Mutating a minibinder against a bacterial iron chaperone

The target was a bacterial iron chaperone: MTFDDYLQRIADEKPRERMRNLLLHVQRTFPELKPVIKWNQPMFTDHGTFIIGFSIAKKHIALAPEYVALEAFRDDFLARGYKLTKMLVQIPHTNNVDEALIDRVIAFNINYKKDRDGFWLPSR

The starting minibinder was: GPMTAEEHAKALAYLKEIFAQQAEDVGSEGELRKFNRSARSALRELRREIDAPPPRSPLLEATKAEVEFLIRVYQ

Backbone model:
Amino acid sequence: MTFDDYLQRIADEKPRERMRNLLLHVQRTFPELKPVIKWNQPMFTDHGTFIIGFSIAKKHIALAPEYVALEAFRDDFLARGYKLTKMLVQIPHTNNVDEALIDRVIAFNINYKKDRDGFWLPSR
Amino acid sequence: GPMTAEEHAKALAYLKEIFAQQAEDVGSEGELRKFNRSARSALRELRREIDAPPPRSPLLEATKAEVEFLIRVYQ
């Protein structure tokens, strides 16, 4: 499955185009990352490690940056009006997608995981 | 390298978070069928990864059992 195949499954045009623009932005900004569809969700990996995942629901786009980045950027996410779950940052479709903040998160994870071999960070 | 039992359990936790957010706003039978098909497909992919020859562990067996249960839930 490609990102285009994934995007075609999003029924509503505006949410679909928001996700398309976000995924394209990440691919262009971080060409070293491998774009993959895994478990039906778009994600980006670096040397076999999970860097960031994306998903979409009826009212929001979500990103999953793992717990270290979620904690490190918590106040930045909250300042943009994004909602946080245990694992997800939820960006309402009525809210702006702050690409510069997302770039900082991705760059943080690339550096944090550069010498790690596991797909996920260890539990804690 | 292949995922560890802990990494498979985390993959399941990740999927449960995604399914929870997507299930909140399913309003029609068509939307429910589409959501269930997608959730089953993701869980079947994870199941195939768990079924790769292991060393086996109690955590891996528990993860596999829960994946199999959820595949039945999302029919």

All structures and binding changes described here were computed predictions, not observations.

1. The first mutant changed Y to F at position 14, in helix 1, where the tyrosine lay against target W39, F50, A64, M87 and W120. In this binder, the mutation was predicted to be neutral, and the starting sequence remained the working design. Phenylalanine traded target F50 for M43 and kept the rest, suggesting that the hydroxyl was dispensable in this hydrophobic patch.

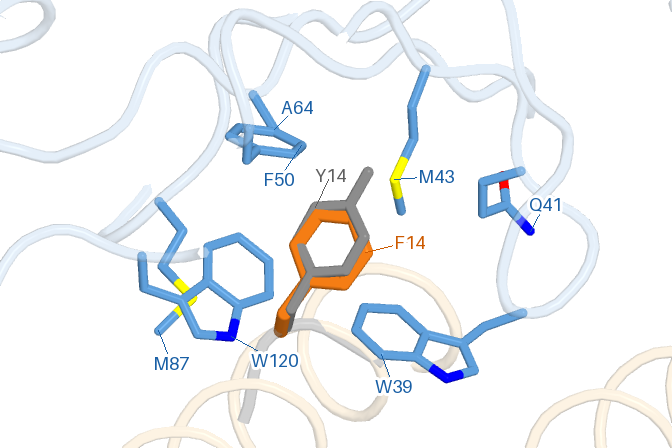
Y to F at position 14, with the old side chain gray, the new one orange, and target residues including W39, M43, F50 and W120 blue. Each close-up shows one of several predicted models, with close polar atoms joined by dashes; a bond that most other predictions lack is treated as absent in the text.

2. Next came L to H at position 15, E to D at 31 and A to T at 42. Binder L15 and A42 touched target W39, while E31 paired with target K58. The combination hurt predicted binding and was dropped. Those contacts survived and T42 hydrogen-bonded to target N40, but binder Y14 lost target W39. The polar replacements may have disturbed packing around that tryptophan.

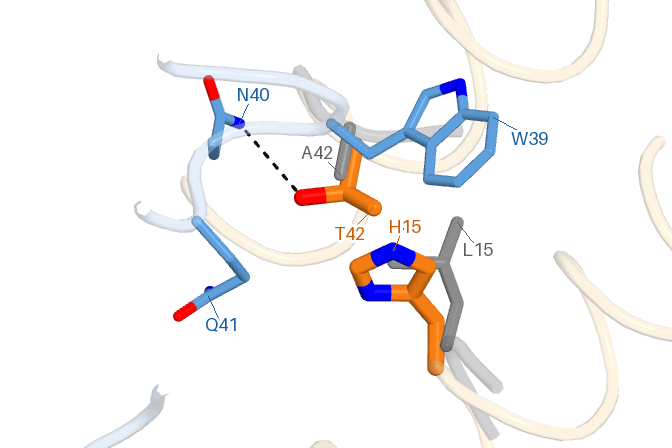
A to T at position 42 and L to H at 15, with target W39, N40 and Q41.

3. S to E at position 41, in helix 2, replaced a serine hydrogen-bonded to target N40. Relative to the working design, it seemed to leave modelled complex formation unaffected and was not kept. Glutamate retained the bond and added a salt bridge to target R9, perhaps gaining only what it cost to desolvate the charges.

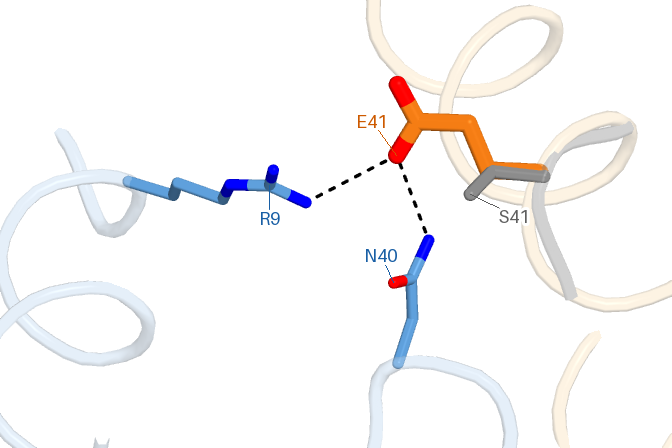
S to E at position 41, with target R9 and N40.

4. S to N at position 38 altered a helix 2 residue whose backbone bonded to target N40. It was a neutral change for predicted binding and was set aside. The bond persisted, presumably because it did not depend on the side chain.

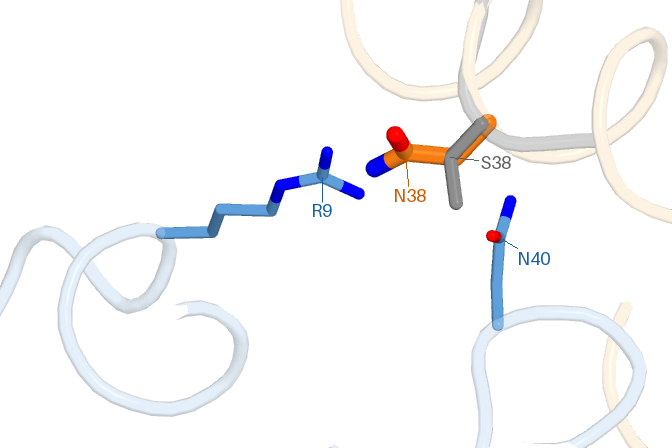
S to N at position 38, beside target R9 and N40.

5. L to Y at position 15 enlarged a helix 1 side chain resting on target W39. The change hurt predicted binding badly and was rejected. Tyrosine reached target Q41 and bonded to the backbone of target K38 and W39, but binder Y14 lost target W39 and binder Q21 lost target S55 and L88. The larger ring probably displaced its neighbours.

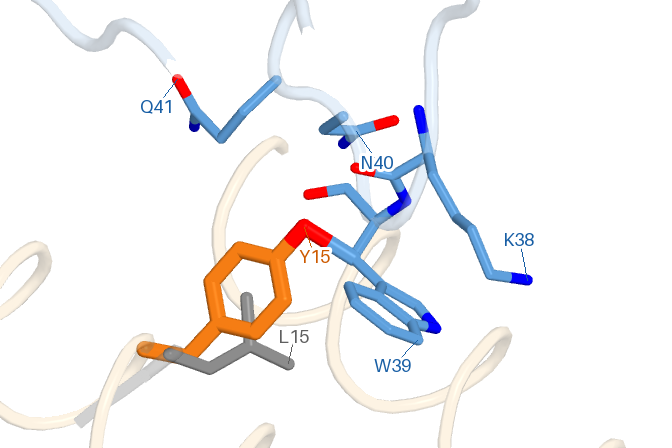
L to Y at position 15, with target K38, W39 and Q41.

6. This mutant combined E to P at position 7, Y to K at 14 and E to Q at 49. E7 had held the target's G118–W120 loop, Y14 its hydrophobic patch, and E49 its K38 and W39. Against the working design, the set strongly disfavored predicted complex formation and was discarded. The model could not place the binder reliably. Proline in a helix, charge in a hydrophobic site and a lost salt bridge were all plausible causes.

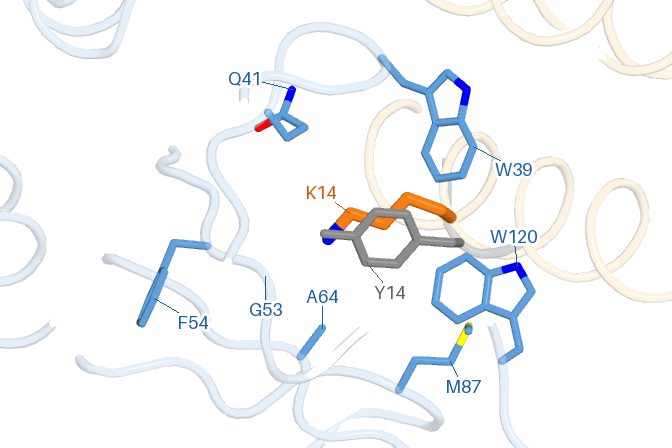
Y to K at position 14, overlaid on the working design's pose, with target W39, A64, M87 and W120.

7. E to Y at position 45, in helix 2, replaced a glutamate that leaned on target W39 and bonded to its backbone. In this binder it was a predicted improvement, and the mutant became the working design. Tyrosine covered target W39 and N40, binder L46 reached target W39, and binder Y14 and L15 met target Q41. This broader packing apparently outweighed the lost contacts, including the backbone bond.

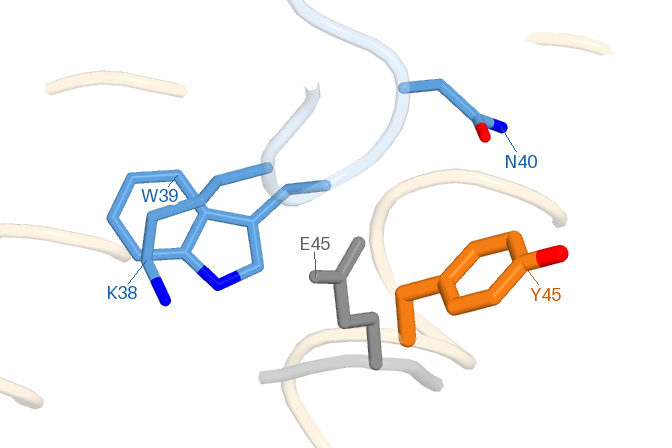
E to Y at position 45, with target K38, W39 and N40.

8. E to Q at position 24 and E to Q at 31 came with A to E at 42. E24 had no lasting partner, E31 paired with target K58, and A42 now only grazed the target's W39–Q41 stretch. The changes sharply hurt predicted binding and were dropped. The salt bridge vanished, while E42 pressed against target W39 and N40 and bonded to target Q41. Either the lost pairing or a crowded carboxylate could have been responsible.

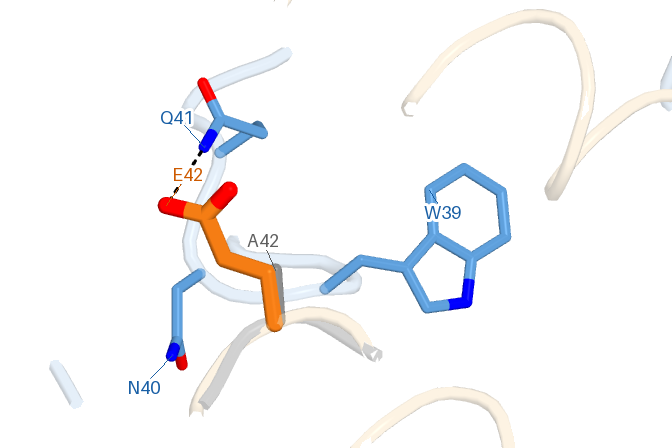
A to E at position 42, with target W39, N40 and Q41.

9. The next mutant carried A to S at position 11, Y back to E at 45 and P to K at 54. A11 had touched target W39, Y45 target W39 and N40, and the loop residue P54 nothing consistently. Relative to the working design, the set favored predicted complex formation and was carried forward. S11 kept its contact and hydrogen-bonded to target W120, E45 regained its backbone bond, and binder E6 and E7 gained contacts along the target's C-terminal loop. The small hydroxyl may have secured that loop, although K54, still without a steady partner, could also have contributed.

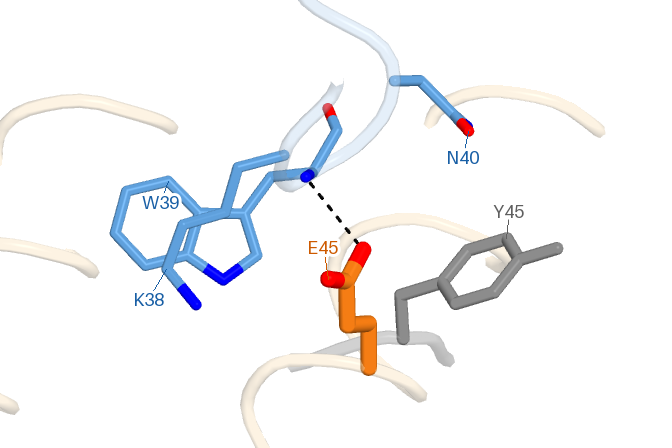
Y to E at position 45, beside target K38, W39 and N40.

10. Helix 1 received K to V at position 10, E to M at 17 and D to Y at 25. K10 had engaged target W120–S123, E17 target T85, M87 and L88, and D25 target K58 and K59. Together they were neutral for predicted binding and were not adopted. V10 kept only target W120, M17 lay along target T85–L88, and Y25 stayed against the lysines. Nonpolar contact may have offset the lost hydrogen bonds.

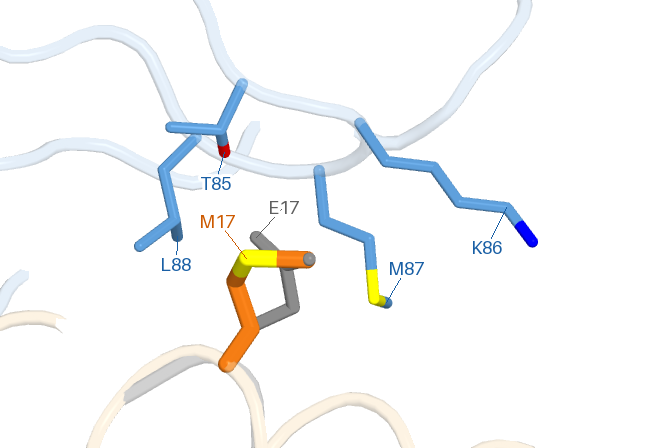
E to M at position 17, with target T85, K86, M87 and L88.

11. I to V at position 18 was joined by Q to Y at 22 and P to V at 53. I18 had touched target Q41 and S55, Q22 had bonded to the backbone of target I56, and P53 lacked a stable contact. The changes were computed to be neutral and were left behind. V18 kept the same partners, Y22 merely brushed the target and V53 stayed free, so the glutamine's bond appeared expendable.

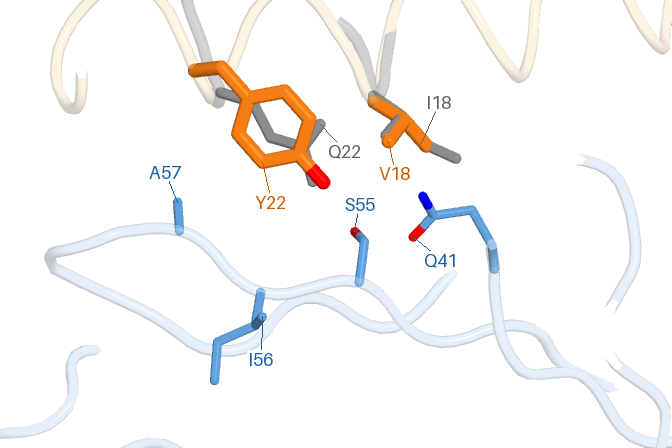
I to V at position 18 and Q to Y at 22, with target Q41, S55 and I56.

12. This mutant had E to Q at position 17, Q to N at 22 and S to G at 41, whose hydrogen-bond partners included target T85, I56 and N40, respectively. Modelled complex formation seemed unaffected, and the working design stood. Q17 and N22 preserved the bonds to target T85 and I56, while G41 hardly reached target N40. The amides probably served as adequate substitutes, with the serine contributing little.

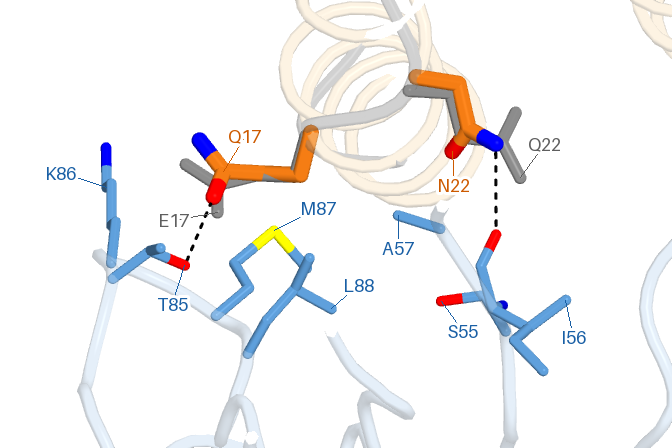
E to Q at position 17 and Q to N at 22, with target I56, T85, M87 and L88.

13. E to Y at position 7 removed a carboxylate bonded to the backbone of target F119 and W120. In this binder it was predicted to be neutral and was not retained. Tyrosine bonded to target K38 and lay against target W39, F119 and W120, while binder M3 lost target W39 and F119. One set of contacts seemingly replaced another.

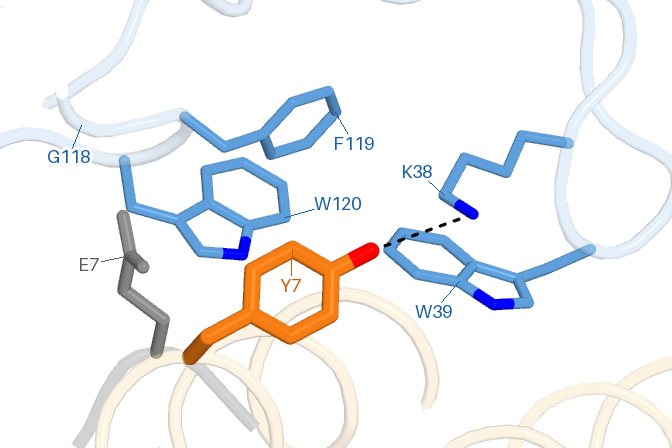
E to Y at position 7, with target K38, W39, F119 and W120.

14. E to V at position 7 accompanied L to M at 15 and A to H at 42. E7 had gripped the target's C-terminal loop, and the other residues flanked target W39. The combination greatly hurt predicted binding and was rejected. V7 held only target W120, M15 stayed on target W39, H42 touched target W39 and N40, and binder M3 lost its aromatic partners. Crowding near target W39 would fit the earlier results at 15 and 42, but no mutation was isolated.

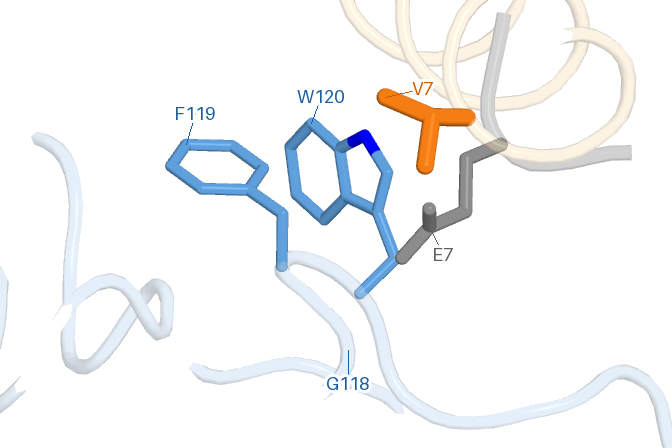
E to V at position 7, with target G118, F119 and W120.

15. E to R at position 7 came with K to Q at 10 and L to T at 46. E7 and K10 had bonded to the target's C-terminal loop, while L46 skimmed target W39. Predicted complex formation was about level with the working design, which was retained. R7 touched only target F119 and Q10 kept target W120 and L121. New bonds from T46 to target W39 and from binder E45 to target K38 may have compensated.

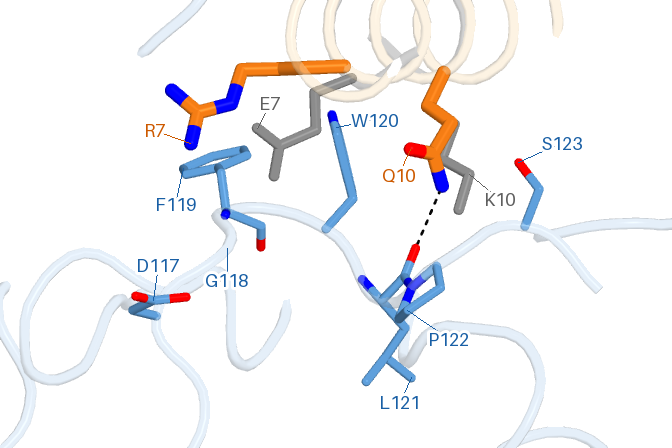
K to Q at position 10 and E to R at 7, with target D117 through S123.

16. Q to Y at position 21 replaced a helix 1 glutamine hydrogen-bonded to target S55, H60 and Q90. It was a neutral change for computed binding and was not kept. The ring rested against target H60, T85 and Q90, apparently exchanging hydrogen bonds for packing of similar worth.

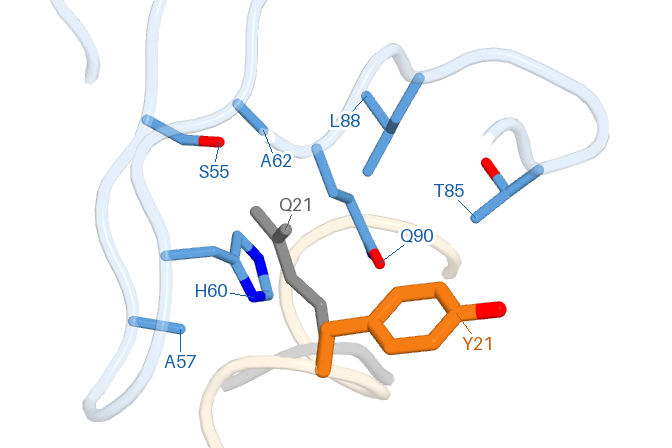
Q to Y at position 21, with target S55, H60, T85 and Q90.

The best design was mutant 9, predicted to bind far better than the start while differing only by A to S at position 11 and P to K at 54: GPMTAEEHAKSLAYLKEIFAQQAEDVGSEGELRKFNRSARSALRELRREIDAPKPRSPLLEATKAEVEFLIRVYQ

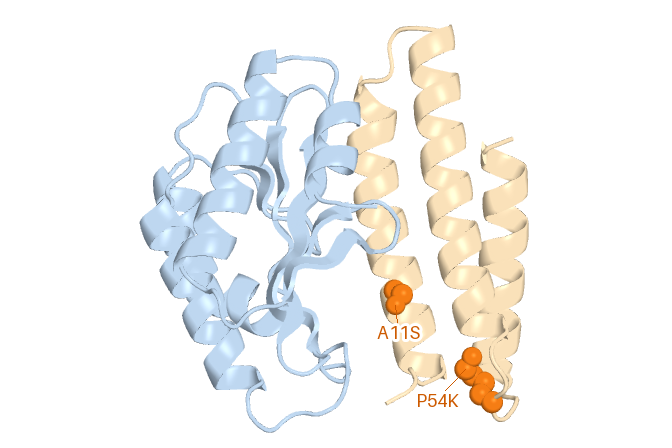
The final complex, with the target pale blue, the binder pale orange and side chains that differ from the start as orange spheres.

The predictions favored a binder fitted closely around target W39 and W120. On the binder, that meant an aromatic ring at 14, leucine at 15, alanine at 42 and a small hydrogen-bonding serine at 11, though its benefit was never separated from that of K54. Tyrosine at 45 helped on its own but was not tried alongside S11, and the best design used glutamate there. That design also kept salt bridges from binder E31 and E49 to target K58 and K38. Binder positions 7, 10, 17, 18, 21, 22, 25, 38 and 41 each accepted some substitution without predicted gain.

The clearest thing to avoid was a bulky ring at 15. Larger residues at 42, lysine at 14, proline or valine at 7, and loss of charge at 31 or 49 were also suspect, although they appeared only in combinations. Extra hydrogen bonds offered no predicted benefit when the existing packing around target W39 was disturbed.